Target, an ATP-cone domain-containing protein (possibly just one domain of it): MTLVVKRKGRKEAFDEKKLYASIFAACQECGLENEKSEHISEKIVHELNAHLKDRHEVNSTEIFGFVIEKLARLNEAVAFMYETHRDLVRS

Starting antibody Fv, heavy and light variable domains: VH: EVQLLESGGGLVQPGGSLRLSCAASGFTLSDYSVAWVRQAPGKGLEWVSLLADYYDGAYYADSVKGRFTISRDNSKNTLFLQMNRLRVEDTAVYFCVRQDNDGTLGFALWGRGTLVTVSS VL: DIQMTQSPSTLSASVGDRVTMTCRASQTTGRGVAWYQQKPGKAPKLLIYQASNLQSGIPSRFSGSGSGTEFTLTISSLQPDDVATYYCQQFYPYITFGLGTKVEIK

Modelled complex:
């Protein structure tokens, strides 16, 4: 189980469902269709899980950087939304 | 006491370059998304660029993409805007602004602005 | 690209009047808009965020409403200090401002 180290040092278990929901919400706010939103969200979560495979701990900033980098290659507007609309990411 | 202070504006010829600075005081700049917004004399507001607080993701308005570069030096708590290949239509007062990251989708903190004049 | 249309471009009213101005977006995220007041030679001041939330320190005569693509800023009783240009701003997907509504006193 990978622990996420938050900016202020708090640790919590990595929650891929919460991550998926935040990416999906950013896609929806950009007006993407449900199917494309699911595809992008699934793809990024899958790639992140592979990235974290042997990790015991990861900083939350590394997770968000990974997500933003992947989003920017797939859809720059979604990447902007994800980076600038913190309430979507935290909900 | 929380302040943003722009500097580096001036007169420059078309095709020239200029670097704007925005010094932050009373808060840590890297904890916030920060942006440049400009206003041509007698005109409305236009967003120029934003530097996100997570990964230094840089975003640009189409009118400046490829010519302007936003950056930050955390050791100096200062935001920069490098402006290259300047055009007459870039003439404006340039404001440095901070986006609050608590769900407010607006800019509550503005600098005083610095004037850039692009003229031959 | 989001287009933000503000109307009217100029609004003239008497002290004490209720004034309303509108901002229409070409499309929406459902996140609402921010409203700013700007006086000549000054930086804009945030009044309202996310359509209807009053920013700290702003007089309660200012209010915002709207959803979807249409938003309004209302001043319940116009004061001389309210002479300014007002801008709406949307954060979707990028940042876009309206062209402004200039408020004058008759």
């Amino acid at each position: 189980m990978t622990l996420v180290v938050k900016r202020k040092g708090r640790k919590e278990a990595f929650d891929e469902k919460k991550l998926y929901a935040s990416i999906f919400a950013a896609c929806q706010e950009c007006g993407l269709e449900n199917e494309k939103s699911e595809h992008i969200s699934e793809k990024i979560v899958h790639e992140l899980n592979a990235h974290l495979k042997d990790r015991h701990e990861v900083n939350s900033t590394e997770i968000f950087g990974f997500v933003i980098e992947k989003l920017a290659r797939l859809n720059e507007a979604v990447a902007f939304m994800y980076e600038t609309h913190r309430d979507l990411v935290r909900s | 006491e929380v302040q943003l202070l722009e500097s580096g504006g001036g007169l420059v010829q078309p095709g020239g370059s200029l670097r704007l600075s925005c010094a932050a005081s009373g808060f840590t700049l890297s904890d916030y998304s920060v942006a440049w917004v400009r206003q041509a004399p007698g005109k409305g507001l236009e967003w120029v660029s934003l530097l996100a607080d997570y990964y230094d993701g840089a975003y640009y308005a189409d009118s400046v993409k490829g010519r302007f570069t936003i950056s930050r030096d955390n050791s100096k708590n200062t935001l920069f805007l490098q402006m290259n290949r300047l055009r007459v239509e870039d003439t404006a007062v340039y404001f440095c602004v901070r986006q609050d990251n608590d769900g407010t989708l607006g800019f509550a903190l503005w600098g005083r602005g610095t004037l850039v004049t692009v003229s031959s | 690209d989001i287009q933000m249309t503000q109307s009217p471009s100029t609004l003239s009213a008497s002290v004490g009047d209720r004034v309303t101005m509108t901002c229409r977006a070409s499309q929406t995220t459902g996140r609402g808009v921010a409203w700013y007041q700007q006086k000549p030679g000054k930086a804009p001041k945030l009044l309202i965020y996310q359509a209807s939330n009053l920013q700290s320190g702003i007089p309660s005569r200012f209010s915002g409403s709207g959803s979807g693509t249409e938003f309004t800023l209302t001043i319940s009783s116009l004061q001389p200090d309210d002479v300014a240009t007002y801008y709406c701003q949307q954060f979707y997907p990028y940042i876009t401002f309206g062209l402004g509504t200039k408020v004058e006193i008759k």

The site was a largely helical surface of the target. It included the nonpolar Ala77, Ala79, Phe80 and Met81, the acidic Glu29, Glu76 and Glu83, and the loop residues Arg7 and His85. Antibody residues are marked heavy or light, and all others belong to the target. Numbering runs sequentially along each chain, not by an antibody scheme.

All structures and binding outcomes here were computed, and none came from an assay. Each variant was compared with the parent sequence, meaning the best design up to that point.

## Variant 1: light 92

Our model suggested that light Tyr92His enhanced recognition of the target. The starting antibody had no reliable placement, whereas here the histidine in CDR-L3 hydrogen-bonded to Glu29 and lay against Glu29 and Met81. A compact ring that can donate a hydrogen bond plausibly suited a carboxylate beside a nonpolar side chain. This became the parent sequence.

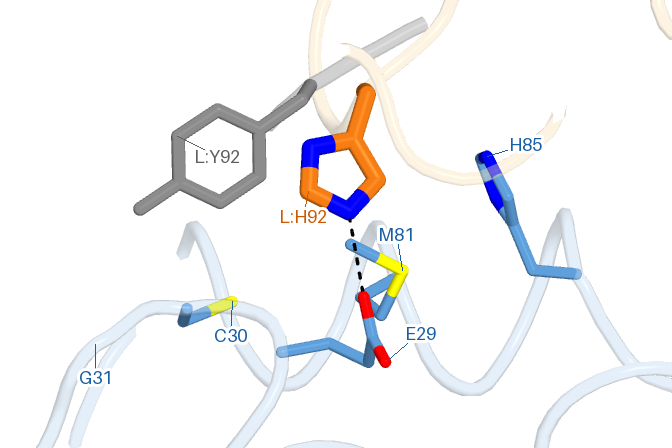
Light Tyr92His near target Glu29, Met81 and His85, with the old side chain gray, the new one orange and target residues blue. In every panel, a dashed line is a polar contact in that particular model; the text follows the consensus of the predictions, so the two can differ.

## Variant 2: heavy 54 and 103, light 93

With heavy Tyr54Asp + heavy Gly103Asn + light Pro93Trp, the antibody was predicted to bind far more loosely. Heavy Tyr54 had rested against Arg7, Thr61, Phe64 and Arg86, light Pro93 had met Ala77 and Met81, and heavy Gly103 had only grazed Asp87. The variant could not be placed reliably. Losing a broad aromatic surface or crowding in a tryptophan could each explain this, but neither was tested alone.

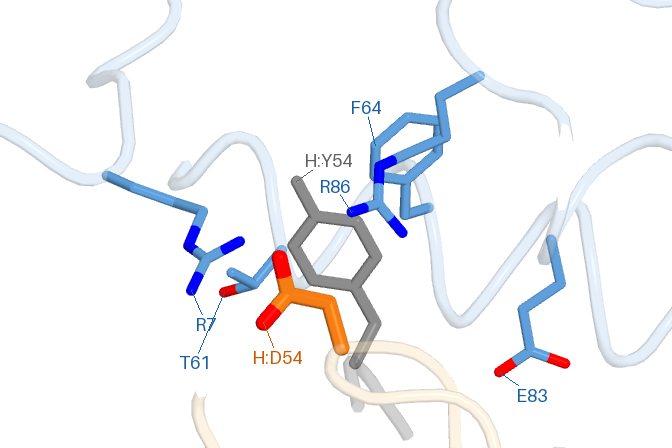
Heavy Tyr54Asp, laid onto the parent's pose, near target Arg7, Thr61, Phe64 and Arg86.

## Variant 3: light 94

The light Tyr94Glu variant was expected to show much weaker binding than the parent sequence. The tyrosine had covered Ala77 and Phe80, and with glutamate no dependable binding mode emerged. A charged group probably made a poor substitute on this nonpolar patch, especially with the acidic Glu76 nearby.

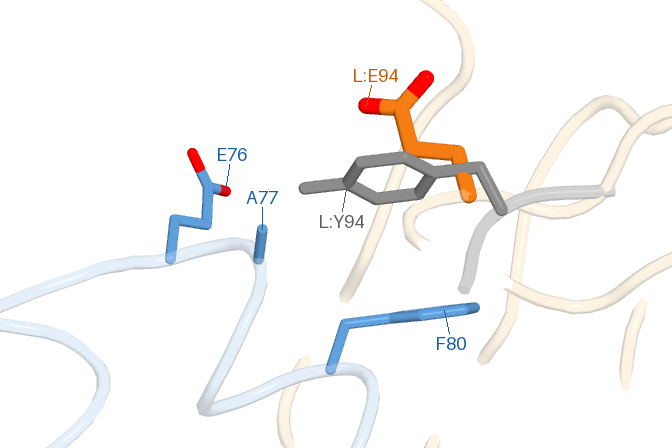
Light Tyr94Glu beside target Glu76, Ala77 and Phe80.

## Variant 4: light 92

Our model suggested that light His92Ser left recognition about unchanged. Serine still touched Met81 but gave up both the hydrogen bond and the packing with Glu29. Meanwhile light Arg31 reached Glu29, light Tyr94 bonded to the Ala77 backbone, and light Ile95 met Phe80, although contacts with Phe64 and Leu88 lapsed. Neighbors apparently compensated, so the histidine's bond was not indispensable. The parent sequence was kept.

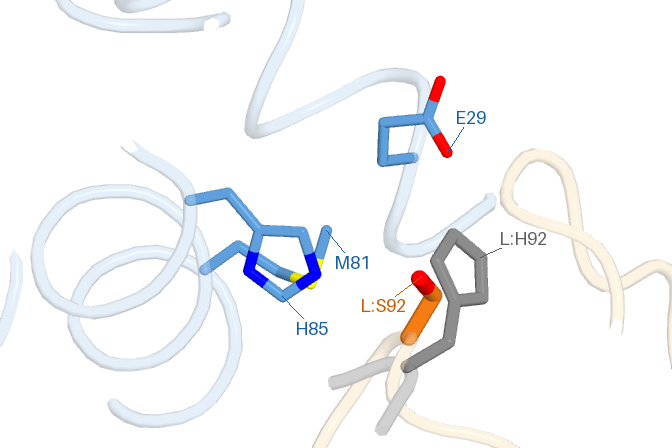
Light His92Ser near target Glu29, Met81 and His85.

## Variant 5: light 93

With light Pro93Ile, the antibody was predicted to bind more tightly. Proline had sat against Ala77 and Met81, while isoleucine merely brushed Cys30 and Ala77. The gains came next door, where light Tyr94 hydrogen-bonded to Glu76 and the Ala77 backbone and light Ile95 reached Phe80. Removing proline's backbone constraint may have let the loop settle, outweighing losses that included the salt bridge from light Arg31 to Asp87. The mutation was carried forward.

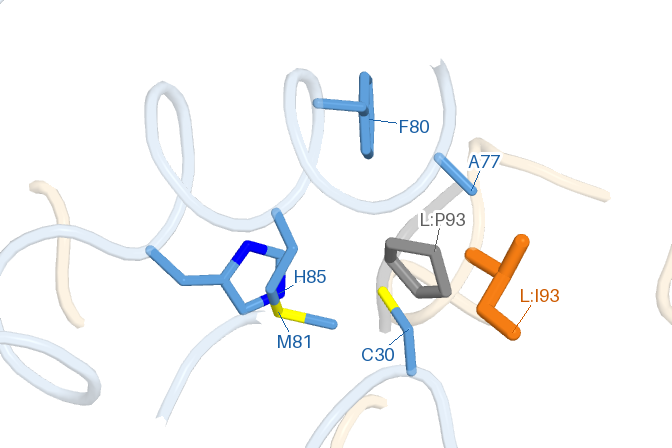
Light Pro93Ile among target Cys30, Ala77, Phe80 and Met81.

## Variant 6: heavy 57, light 91 and 92

The heavy Gly57Ser + light Phe91Tyr + light His92Tyr variant was expected to bind much more weakly. In the parent sequence, the heavy Gly57 backbone bonded to Glu83, and light His92 bonded to the Glu29 backbone. Light Phe91 nestled among Phe80, Thr84 and His85. The variant's placement was uncertain. Two tyrosines may have crowded CDR-L3, though the three effects could not be separated.

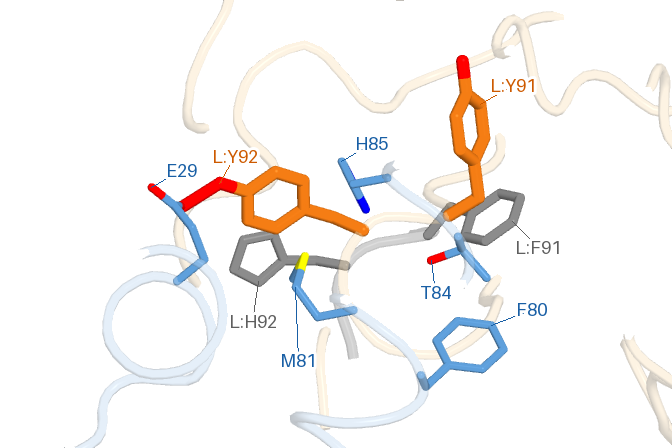
Light His92Tyr and Phe91Tyr near target Glu29, Phe80, Met81, Thr84 and His85.

## Variant 7: heavy 52

Our model suggested that heavy Ala52Lys severely hindered recognition. Like alanine, lysine lay against Glu83, but it formed no salt bridge. Heavy Gly57 lost its backbone bond to Glu83 and heavy Tyr59 lost its hold on Ala79, while light His92 gained a backbone bond to His85. The long side chain probably displaced CDR-H2, showing that an opposite charge nearby does not guarantee a useful pairing.

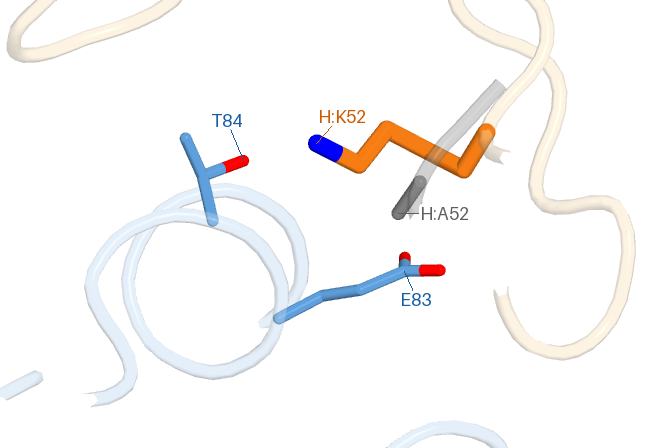
Heavy Ala52Lys beside target Glu83 and Thr84.

## Variant 8: heavy 50 and 57, light 50 and 91

With heavy Leu50Tyr + heavy Gly57Ala + light Gln50Tyr + light Phe91Tyr, binding was predicted to be far looser. Heavy Leu50 had only skimmed Thr84 and light Gln50 had made no lasting contact, but the other two positions had engaged Glu83 and the patch around Phe80. No trustworthy complex resulted. Every mutation added bulk, so crowding was plausible, with no single cause identifiable.

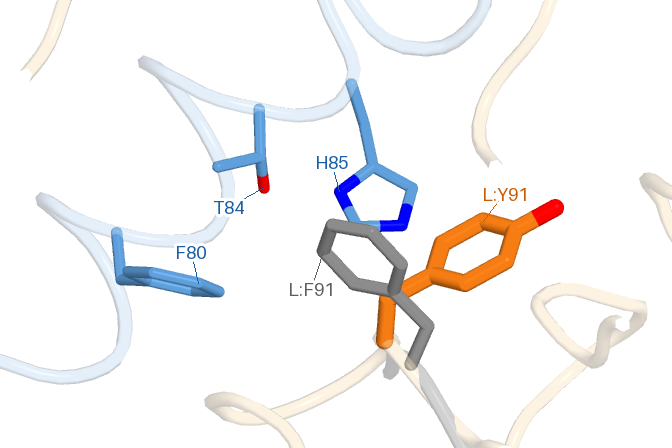
Light Phe91Tyr against target Phe80, Thr84 and His85.

## Variant 9: heavy 56 and 59, light 91 and 92

The heavy Asp56Tyr + heavy Tyr59Ser + light Phe91Val + light His92Glu variant was expected to show much weaker binding. Heavy Asp56 had been marginal, but heavy Tyr59 had spanned Glu76, Ala79 and Phe80 while hydrogen-bonding to Glu83 and the Ala79 backbone. The variant found no settled position. It removed two rings from Phe80 and put an acid near Glu29, any of which might have been costly.

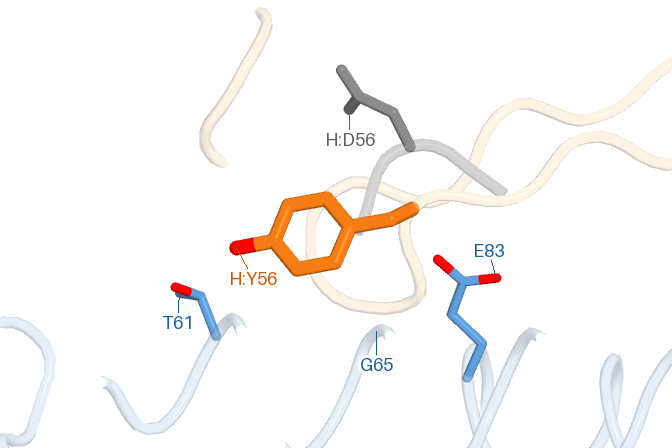
Heavy Asp56Tyr, laid onto the parent's pose, near target Thr61, Gly65 and Glu83.

## Variant 10: heavy 50

Our model suggested that heavy Leu50Phe made little difference to recognition. Where leucine had scarcely reached Thr84, phenylalanine pressed against both Phe80 and Thr84. However, light Phe91 stopped packing against His85, so the gain may simply have been offset. The parent sequence kept its leucine.

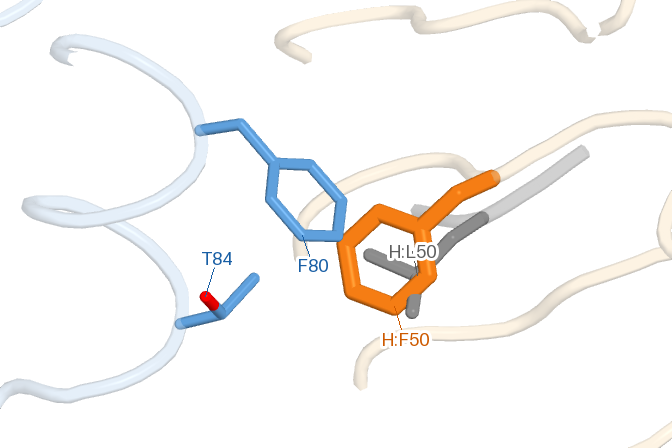
Heavy Leu50Phe beside target Phe80 and Thr84.

## Variant 11: heavy 53, 55, 59 and 102

With heavy Asp53Asn + heavy Tyr55Asn + heavy Tyr59Asn + heavy Asp102Phe, the antibody was predicted to bind far more loosely. Heavy Asp53 had formed a salt bridge with Arg86, heavy Tyr55 had covered Gly65 and Ile68, and heavy Asp102 had just grazed Asp87. The model could not place this variant with confidence. Replacing two well-packed tyrosines with small amides was a likely cause, though not an isolated one.

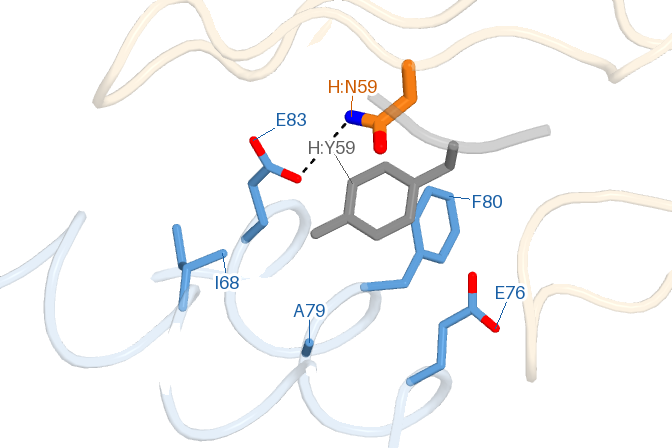
Heavy Tyr59Asn near target Glu76, Ala79, Phe80 and Glu83.

## Variant 12: light 32

The light Gly32Asn variant was expected to bind more strongly than the parent sequence. Glycine had made no persistent contact, and asparagine only brushed His85 and Leu88. Heavy Leu105 lost contact with His85, as did light Ile95 with Phe80. These contacts did not explain the improvement, but the mutation was retained.

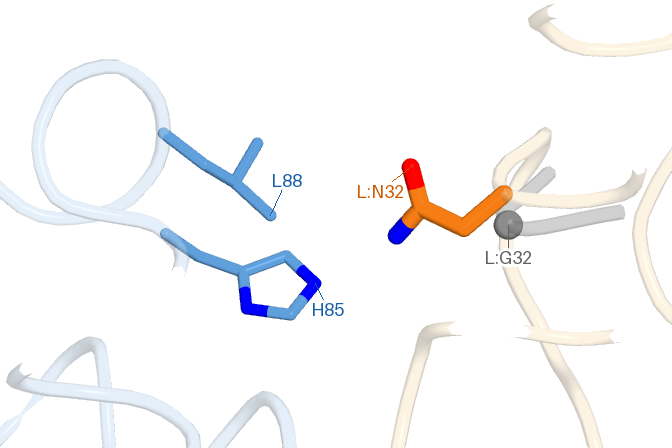
Light Gly32Asn near target His85 and Leu88.

## Variant 13: heavy 52

Our model suggested that heavy Ala52Lys hindered recognition in this newer parent sequence. Again lysine touched Glu83 without a salt bridge. Heavy Tyr55 and heavy Gly57 lost their backbone bonds to Glu83, and heavy Asp53 parted from Arg86. New contacts with His85 and the Phe80 backbone evidently did not compensate. The penalty was milder than before but again suggested too little room for lysine.

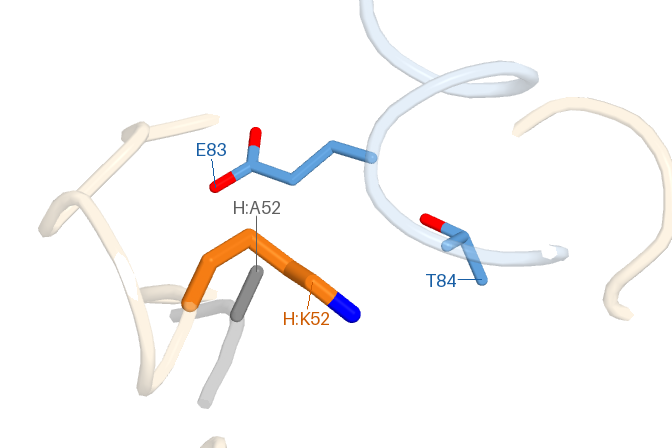
Heavy Ala52Lys in the newer parent sequence, beside target Glu83 and Thr84.

## Variant 14: heavy 53, light 30 and 94

With heavy Asp53Val + light Gly30Arg + light Tyr94Phe, binding was predicted to be tighter. Valine gave up the Arg86 salt bridge, while the arginine, replacing a glycine with no steady contact, paired with Glu29 and leaned on Leu88. Light Phe94 lost tyrosine's hydrogen bonds but still covered Glu76, Ala77 and Phe80. Together with variant 3, this suggested that the ring mattered more than its hydroxyl. The new salt bridge may have helped, but credit belonged to the set, which was carried forward.

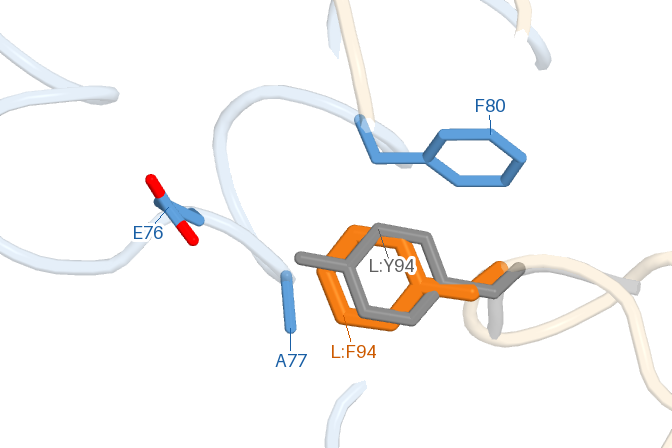
Light Tyr94Phe against target Glu76, Ala77 and Phe80.

## Variant 15: heavy 53, 56 and 57, light 29

The heavy Val53Glu + heavy Asp56Gly + heavy Gly57Ser + light Thr29Val variant was expected to show stronger binding. Heavy Gly56 made a backbone hydrogen bond to Glu83, which the aspartate had only skimmed, and heavy Ser57 kept a bond to the same residue. Heavy Glu53 lightly touched Arg86, heavy Tyr54 gained a backbone bond to Arg7, and light 29 stayed out of steady contact. Removing an acid beside Glu83 may have eased repulsion, though this was not tested alone. All four were kept, so heavy Gly57Ser, also present in variant 6, was tolerable in this setting.

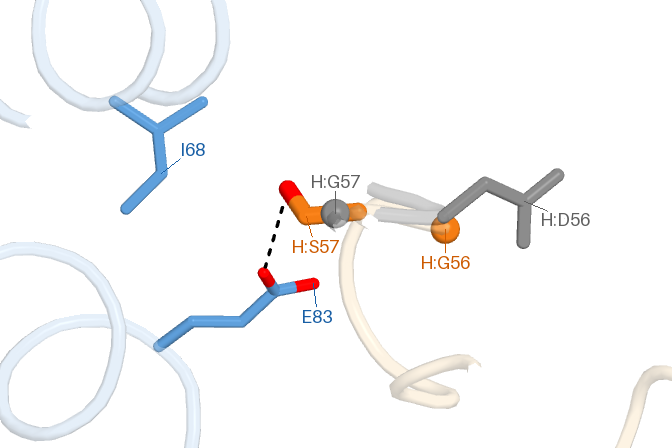
Heavy Gly57Ser and Asp56Gly near target Ile68 and Glu83.

## The final design

Variant 15 was the best overall, with a confidently modelled interface and far better predicted binding than the start.

Final sequence: VH: EVQLLESGGGLVQPGGSLRLSCAASGFTLSDYSVAWVRQAPGKGLEWVSLLAEYYGSAYYADSVKGRFTISRDNSKNTLFLQMNRLRVEDTAVYFCVRQDNDGTLGFALWGRGTLVTVSS VL: DIQMTQSPSTLSASVGDRVTMTCRASQTVRRNVAWYQQKPGKAPKLLIYQASNLQSGIPSRFSGSGSGTEFTLTISSLQPDDVATYYCQQFHIFITFGLGTKVEIK

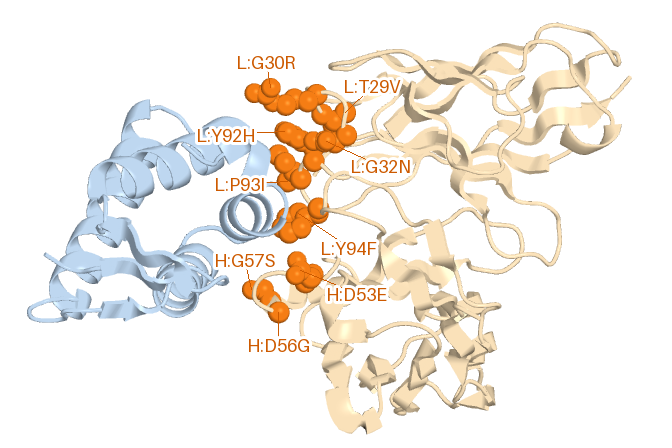
The final complex, with the target pale blue, the antibody pale orange and side chains that differ from the start as orange spheres.

The predictions favored aromatic cover of the target's helical face. Heavy Tyr59, light Phe91 and light Phe94 surrounded Phe80, while heavy Tyr54 and Tyr55 covered the region around Phe64, with heavy Tyr54 also bonding to Arg7. Light His92 and Ile93 met Met81 and Cys30, respectively.

They also favored partners for the target's acids. Glu83 took hydrogen bonds from heavy Ser57, heavy Tyr59 and the backbone at heavy 55 and 56, beside a small heavy Ala52. Glu29 paired with light Arg30 and His92, and Glu76 with heavy Lys65 in the framework.

The clearest things to avoid, by these predictions, were lysine at heavy 52 and glutamate at light 94. Combinations that stripped away interface rings or included light Phe91Tyr also fared poorly, although their individual mutations were never isolated.